Client: Which surface of the target does my minibinder cover? The target is a methylated-DNA/protein-cysteine methyltransferase from Thermaceae: MNRSWAFLETPIGLLRVEASAAGLTRVHLAGAPQDEAEGAGWAHVTRFLDFAERYFAGEPVAYAGALDLSGATPRQAALWRYVQTIPYGRTQSYAQVGRALGLHPRAVGAGMRAVPWLLAVPAHRVIHADGRVGGFAGMEGVKAWLLAFEGVNPASGTC

The binder starts as: MSSSSSSSRRYRRLSDEAARAAILAVARNAIRRGRREGLSEEEIRAEIREHFAFAQSFVDNGELPYLPVTEEELLALIA

Modelled complex:
């Protein structure tokens, strides 16, 4: 498999970005450092790293690079592309996203848990209508931190 | 943990200044929101401690070498 990956040390841990020639394949928090690999998709890796550095510097940037959607269903791809349109410092509810795409809020929630790319698809910006943060596949601390960082600050009852 | 022979392959990292500014921004935003919503000082302190503990956990588990701020510094912002 022809892929590239690299790491970025951030306030929310060691971030690993991986890409194929088609685009990003995964962005996640790594458990331990390891060697980087410069192969197919290295330009996508470096584009993400530049984006992430600007994001953590407080710039209201959105990721505009390619995502490798080869393993995604059409519904997943549509959902994730829609979520990418939610601006820095703004949120939508699961119900709002669902109405935009003709999906039940529970299906939106499942689709958010399935996002392969932390930050590049801002799943953390999808919260409950009453302002509660909601789940994040066991990384609720990450979601809360990112929302606070962007100045959103969910209502009382955070996770 | 990882081999010392790979130490010449450096990851990108935020500068200490950038990482510090990000963590301070979280605390400042928590204070601003808490005051806007009428939270007590102790409720705001609890939220800041929670954000700090979260970031510190990555140091504690060996993913990051240190944080460029202390909990005391963050709590002092509630002056």
């Amino acid at each position: 498999m022809n892929r590239s990956w690299a790491f970025l040390e951030t306030p929310i841990g060691l971030l690993r970005v991986e890409a194929s020639a088609a685009g990003l394949t995964r962005v996640h928090l790594a458990g331990a450092p390891q060697d980087e690999a410069e192969g197919a998709g290295w330009a996508h890796v470096t584009r993400f790293l530049d984006f992430a550095e600007r994001y953590f510097a407080g710039e209201p940037v959105a990721y505009a690079g390619a995502l490798d959607l080869s393993g995604a269903t059409p519904r997943q791809a549509a959902l994730w592309r829609y979520v990418q349109t939610i601006p820095y410092g703004r949120t939508q509810s699961y119900a709002q996203v669902g109405r935009a795409l003709g999906l039940h809020p529970r299906a939106v929630g499942a689709g958010m848990r399935a996002v392969p790319w932390l930050l590049a698809v801002p799943a953390h910006r999808v919260i409950h209508a009453d302002g509660r943060v909601g789940g994040f596949a066991g990384m609720e601390g990450v979601k809360a931190w990112l929302l606070a960082f962007e100045g959103v600050n969910p209502a009382s009852g955070t996770c | 943990m990882s081999s010392s022979s790979s130490s010449s392959r450096r990851y990108r990292r935020l500068s200490d200044e950038a990482a510090r500014a990000a963590i301070l921004a979280v605390a400042r935003n928590a204070i601003r929101r808490g005051r806007r919503e009428g939270l007590s000082e102790e409720e705001i302190r609890a939220e800041i401690r929670e954000h700090f503990a979260f970031a510190q956990s990555f140091v504690d588990n060996g993913e990051l070498p240190y944080l460029p701020v202390t909990e005391e510094e963050l709590l002092a912002l509630i002056a």

Consultant: It covers the target's strand and turn from Phe7 to Leu14, plus the helices carrying Glu53, Phe56, Trp145 and Phe149. All structures and binding outcomes here are computed, not measured.

Client: Binder Arg13, in a loop, forms a salt bridge with target Glu9. Rate R13H as positive, negative or null for affinity.

Consultant: Strongly negative, by prediction. No reliable bound arrangement emerges. Histidine, shorter and mostly neutral, probably cannot replace that charge pair.

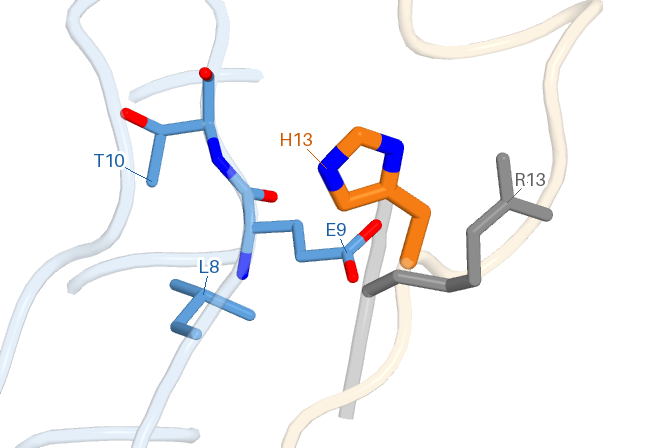
R13H overlaid on the earlier pose near target Glu9, with the old side chain gray, the new one orange and target residues blue. The close-ups each come from a single predicted structure, whose polar contacts are dashed; the description keeps to bonds found in a majority of the models.

Client: Binder Ile23, in helix 2, rests against target Pro11. Is binding lost with I23M?

Consultant: No, a gain is predicted. Methionine keeps the same partner, so contacts alone don't explain it, though its flexibility may fit the proline ring better. This becomes the parent sequence, on which subsequent designs build.

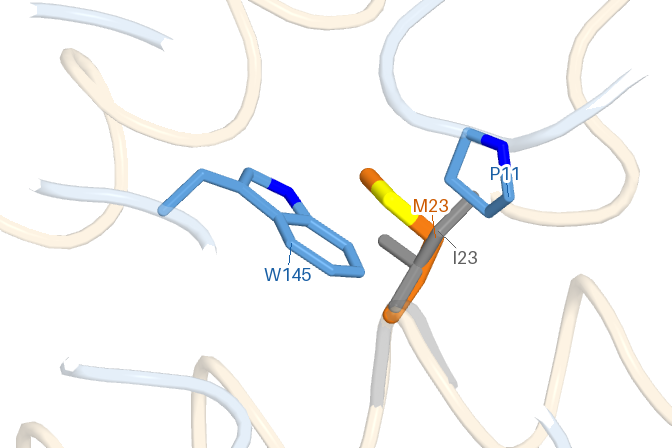
I23M beside target Pro11 and Trp145.

Client: Binder Arg13 pairs with target Glu9, and Ala22 meets target Phe149. Will the target be bound less tightly after R13K and A22P?

Consultant: Yes, much less tightly in the model. Lys13 lacks the salt bridge. Pro22 adds target Pro11 and Phe56, but binder Leu14 loses its backbone hydrogen bonding to target Glu9. Proline may distort helix 2, although either mutation could be responsible.

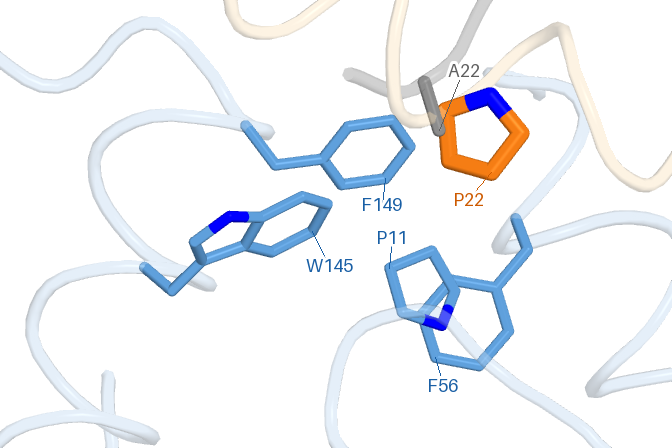
A22P among target Pro11, Phe56, Trp145 and Phe149.

Client: Binder Arg12 bonds to target Glu9's backbone and pairs with Asp50 and Glu53. Binder Phe58 covers target Ile12 and Gly13, while Arg10 and Arg36 only graze the target. Can I order R10K, R12K, R36N and F58Y together without worrying about losing binding?

Consultant: No, predicted binding drops sharply. Tyr58 gains a hydrogen bond to target Ile12's backbone, but Lys12 loses the links to target Glu9 and Asp50. That may loosen the loop, though no mutation is isolated.

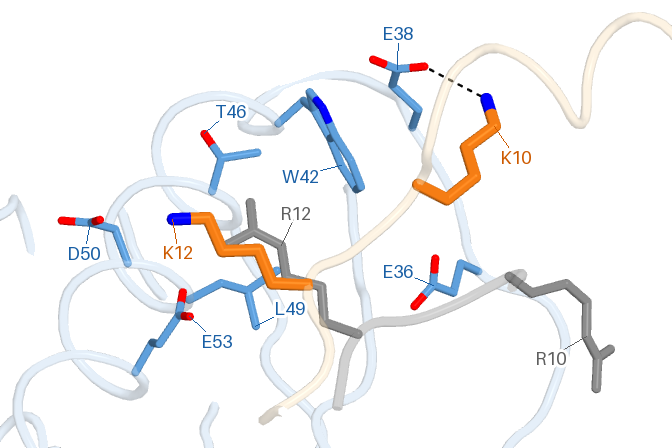
R12K and R10K near target Glu36, Leu49, Asp50 and Glu53.

Client: Binder Ser6, in helix 1, has no lasting target contact. How would you rate S6R?

Consultant: Null, most likely. Arginine finds no partner either, which presumably explains it. The parent sequence keeps serine.

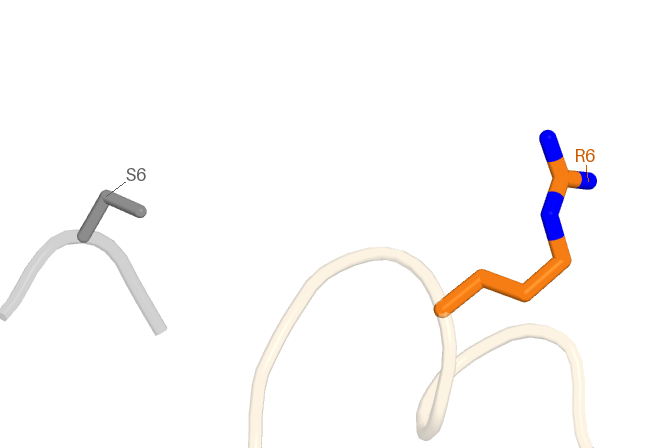
S6R with the old binder overlaid on the new pose and no target residue close enough to draw.

Client: Binder Tyr11 lies against target Phe7, Pro33 and Glu36, and Phe58 against target Ile12 and Gly13. Is binding lost with Y11R and F58L?

Consultant: Yes, modelled binding declines. Leu58 keeps its partners, while Arg11 trades target Glu36 for Glu9. Binder Arg12 switches from target Asp50 and Glu53 to Glu36, so a rearranged loop may contribute.

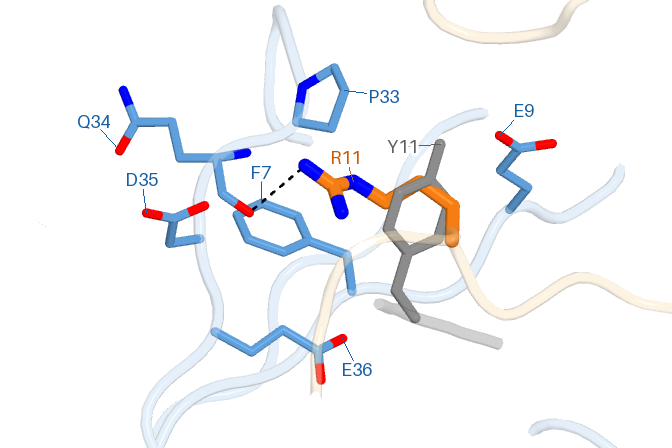
Y11R near target Phe7, Glu9, Pro33 and Glu36.

Client: Binder Leu14 bonds to target Glu9's backbone and nestles among Thr10, Pro11, Glu53 and Phe56. Binder Pro65 brushes target Glu9. Will L14M with P65Y loosen binding?

Consultant: Yes, greatly, the predictions say. Met14 loses only target Glu53, and Tyr65 finds no stable partner. Such small contact changes don't explain the size of the drop.

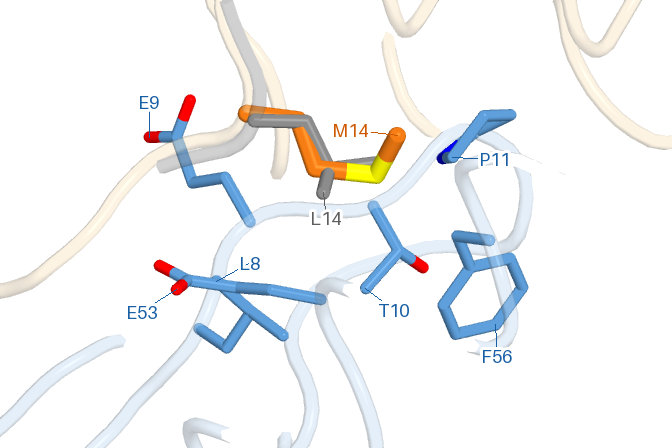
L14M among target Glu9, Pro11, Glu53 and Phe56.

Client: Can I safely order R12K, A25Q, H51R and F58Y together? Binder Arg12 pairs with target Asp50 and Glu53, Ala25 touches target Phe149, His51 target Ala144 and Trp145, and Phe58 target Ile12 and Gly13.

Consultant: No, binding likely drops steeply. Gln25 and Tyr58 add hydrogen bonds and Arg51 reaches target Ala148, but Lys12 again misses target Asp50. R12K and F58Y have now shared two weaker designs, so both are suspects.

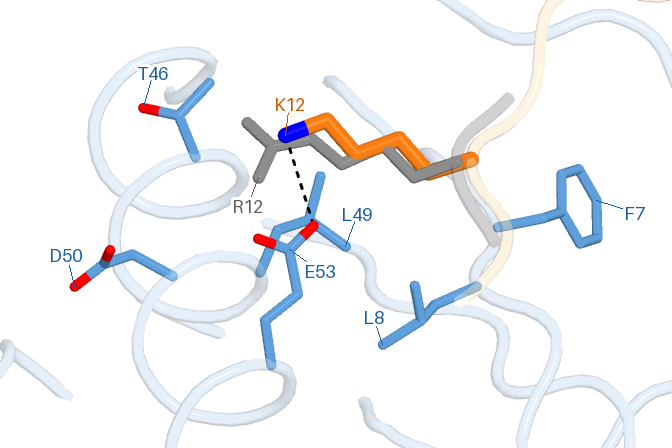
R12K near target Phe7, Leu49, Asp50 and Glu53.

Client: Binder Phe54 sits among target Ile12, Gly141, Val142 and Trp145. Binder Phe58 and Leu64 flank target Gly13, and Arg33 meets target Asn153. Rate R33Y, F54Y, F58S and L64H together.

Consultant: Very negative, most likely. Tyr33, Tyr54 and Ser58 all hydrogen-bond to target backbone, but Tyr54 leaves target Trp145, Ser58 gives up its packing and His64 disengages. The new bonds apparently cannot repay the lost nonpolar burial.

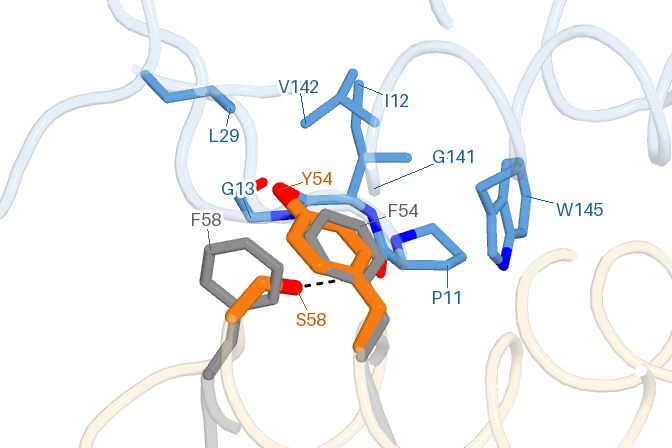
F54Y and F58S around target Pro11, Ile12, Gly13 and Trp145.

Client: Binder Val26, His51 and Phe54 all touch target Trp145, and Ala18 skims target Phe56. Is binding lost with A18M, V26T, H51W and F54T?

Consultant: Yes, predicted binding falls heavily, with no trustworthy placement of the binder. Two polar threonines facing a hydrophobic patch are plausible causes, but unproven.

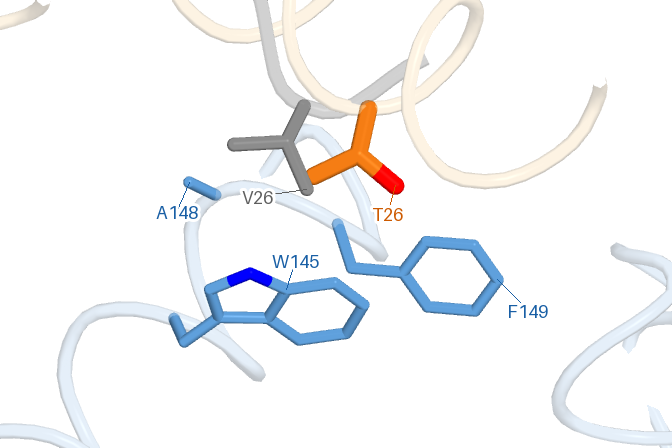
V26T overlaid on the earlier pose near target Trp145, Ala148 and Phe149.

Client: Binder Arg33 contacts target Asn153, and His51 target Ala144 and Trp145. Will the target be held less tightly after R33S and H51Y?

Consultant: Yes, far less, by prediction, and the pose is again uncertain. A larger ring at 51 might crowd the target helix, or serine at 33 might be too short.

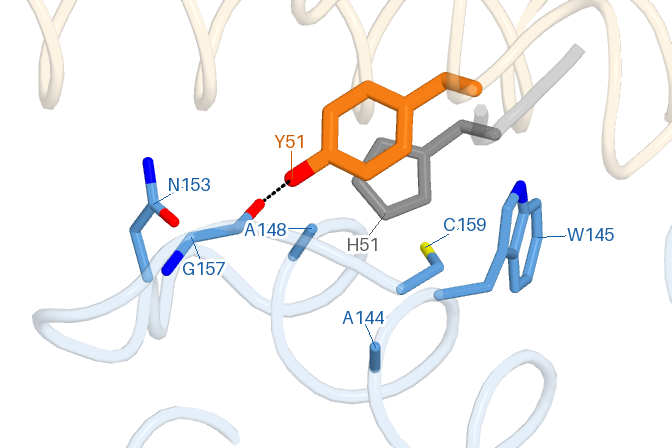
H51Y near target Ala144, Trp145 and Ala148.

Client: Binder Ala18 and Ala55 lightly touch target Phe56 and Pro11 respectively, Glu63 meets target Gly31, and Leu24 has no steady partner. Can I order A18I, L24E, A55P and E63T together without losing binding?

Consultant: Yes, binding should improve. Ile18 reaches target Glu53, Phe56 and Ala57, and Pro55 presses on target Pro11 and Trp145. Thr63 keeps its partner, and Glu24 has none. Filling spare room may help, though no mutation earns sole credit. All four enter the parent sequence.

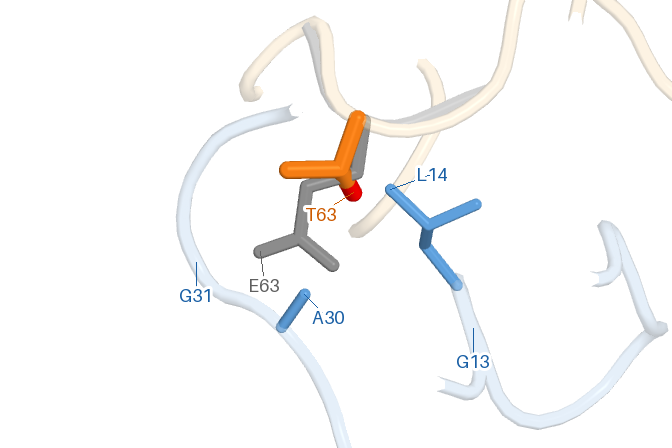
E63T near target Ala30 and Gly31.

Client: Binder Arg13 touches target Glu9, Ile18 the helix around target Phe56, Arg33 target Asn153, and Phe54 the hollow between target Ile12 and Trp145. Rate R13K, I18L, R33Y and F54E together.

Consultant: Markedly negative in the model. Lys13 and Tyr33 keep their partners, but Leu18 retains only target Ala57, and Glu54 loses target Ile12 and Trp145. A charge in that greasy hollow is probably costly.

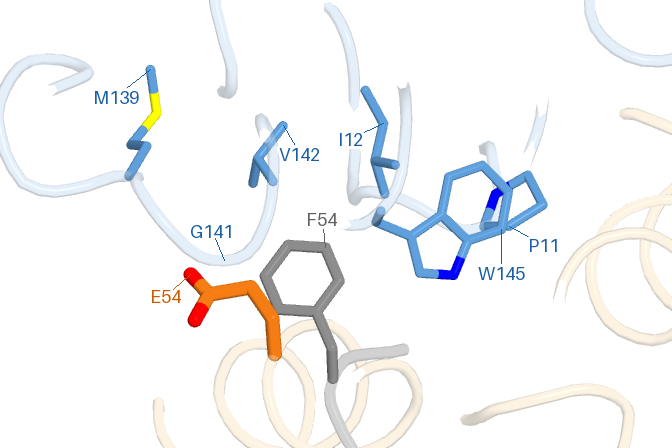
F54E near target Ile12, Gly141, Val142 and Trp145.

Client: Binder Leu64, in a loop, lies on target Glu9 and Gly13. Is binding lost with L64Q?

Consultant: Yes, a large decline is predicted. Glutamine makes no lasting contact, and binder Pro55 slips off target Pro11 and Trp145. Like histidine earlier, it seems too polar to hold this loop down.

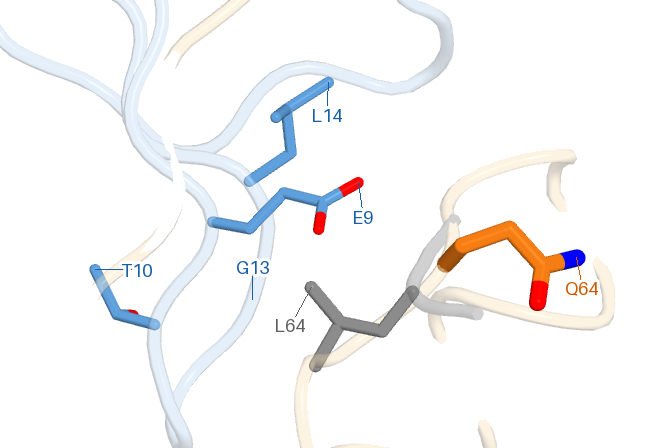
L64Q near target Glu9 and Gly13.

Client: Binder Tyr11 touches target Phe7, Leu14 and Pro33. Binder Arg13 and Leu14 hold target Glu9, and Thr63 meets target Gly31. Will Y11L, R13K, L14Y and T63Y together weaken the grip?

Consultant: Yes, severely, as computed. Tyr63 stays in contact, but Leu11 shifts to target Leu8, Lys13 lets go and Tyr14 hardly reaches the target. Backbone pairing with target Glu9 disappears, suggesting the loop peels away.

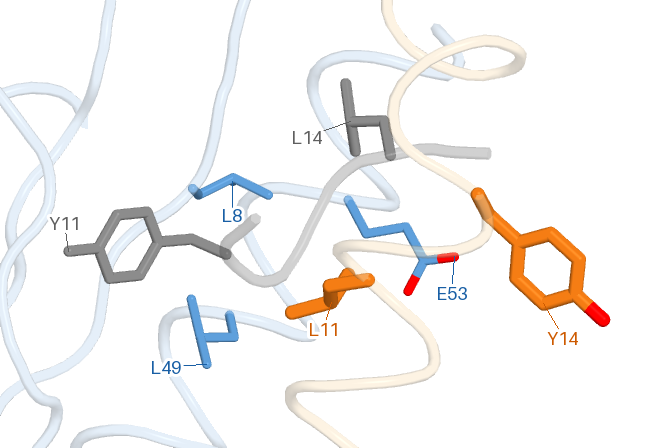
Y11L and L14Y near target Leu8, Leu49 and Glu53, with the old binder overlaid on the new pose.

Client: Binder Tyr11 also hydrogen-bonds to target Gln34's backbone, and Phe54 contacts target Ile12, Gly141, Val142 and Trp145. Can I order Y11H with F54L without worry?

Consultant: Yes, expect improved binding. His11 keeps target Pro33 and hydrogen-bonds to Glu9, while Leu54 retains all of phenylalanine's partners. Binder Arg12 adds backbone pairing with target Phe7. A better-seated loop or a snugger leucine could explain it. Both join the parent sequence.

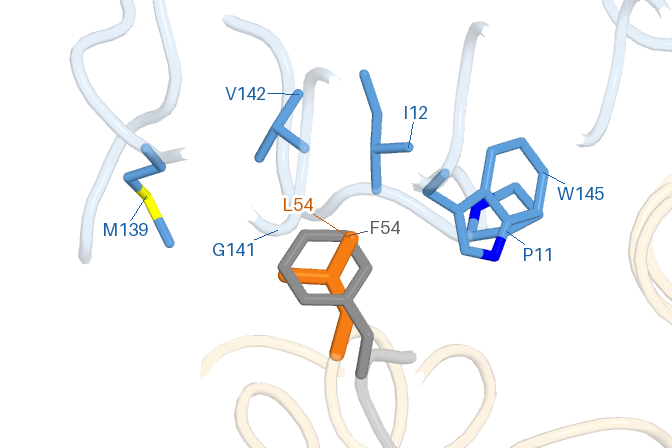
F54L among target Ile12, Gly141, Val142 and Trp145.

Client: Binder His11 and Leu14 bond to target Glu9, Ile18 leans on target Phe56, and Thr63 touches target Gly31. Rate H11Y, L14F, I18A and T63E together.

Consultant: Most likely very negative. Tyr11 still bonds to target Glu9 and Glu63 stays on target Gly31, but Phe14 loses the backbone pairing and Ala18 disengages. As with tyrosine, a ring at 14 may be too bulky.

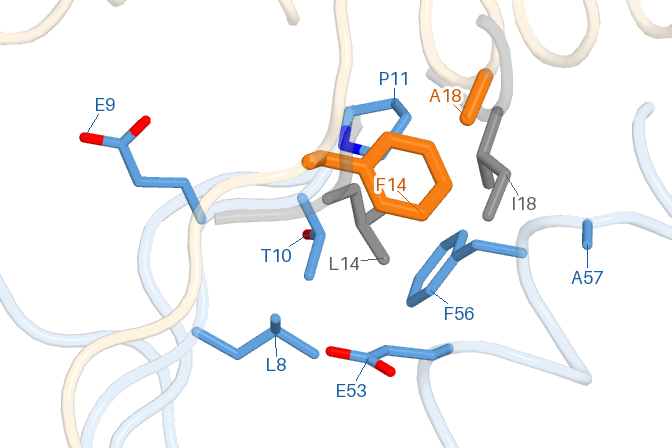
L14F and I18A near target Pro11, Glu53, Phe56 and Ala57.

Client: Binder Ala22 sits against target Phe149. Is binding lost with A22Q?

Consultant: Yes, predicted binding declines sharply. Glutamine adds target Pro11, Phe56 and Trp145, yet binder Leu14 loses its backbone pairing with target Glu9, as in the Pro22 design. Anything larger than alanine may wedge the partners apart.

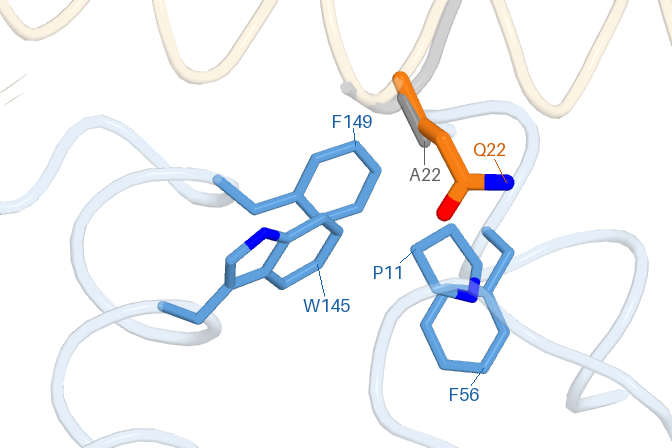
A22Q among target Pro11, Phe56, Trp145 and Phe149.

Client: Binder Phe58 covers target Ile12 and Gly13. Will the target be bound less tightly after F58L alone?

Consultant: No, about equally tightly in the model. Leucine covers the same residues, so an aromatic ring seems unnecessary. That hints that Y11R drove the earlier paired decline, albeit in a different background. The parent sequence keeps phenylalanine.

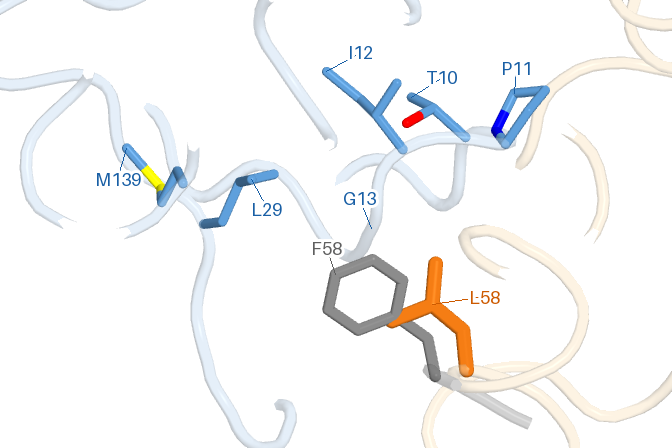
F58L near target Ile12 and Gly13.

Client: Which design is best overall?

Consultant: The one carrying Y11H, A18I, I23M, L24E, F54L, A55P and E63T. Its interface is confidently modelled, and its predicted binding is far better than the start's: MSSSSSSSRRHRRLSDEIARAAMEAVARNAIRRGRREGLSEEEIRAEIREHFALPQSFVDNGTLPYLPVTEEELLALIA

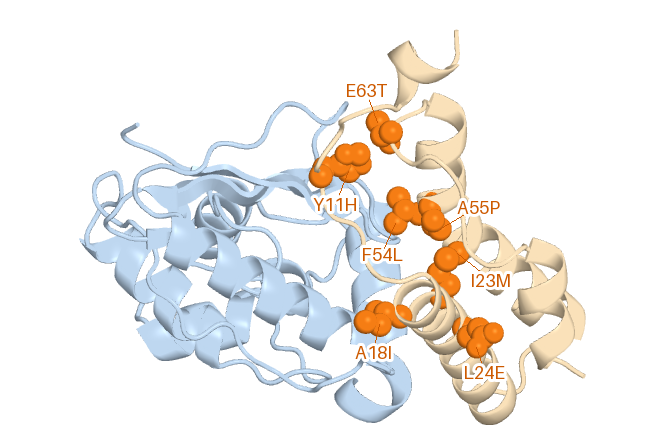
The final complex, with the target pale blue, the binder pale orange and side chains that differ from the start as orange spheres.

Client: What does this target want from a binder?

Consultant: The predictions favor a binder loop paired with the backbone of target Phe7 and Glu9, carrying histidine at 11, arginine at 12 and 13, and leucine at 14. They also favor nonpolar cover around the target's Pro11 to Gly13 turn and neighboring helices: binder Ile18, Met23, Val26, Leu54, Pro55, Leu64, and phenylalanine or leucine at 58. Several of these preferences come only from combined mutations.

The clearest things to avoid, by prediction, are histidine at binder position 13, bulk at 22 and polarity at 64. Less certainly, avoid lysine at 12 or 13, rings at 14, larger side chains at 51 and polar groups at 54 or 58. Added contacts seem to count for little when they disturb the backbone pairing or replace nonpolar packing.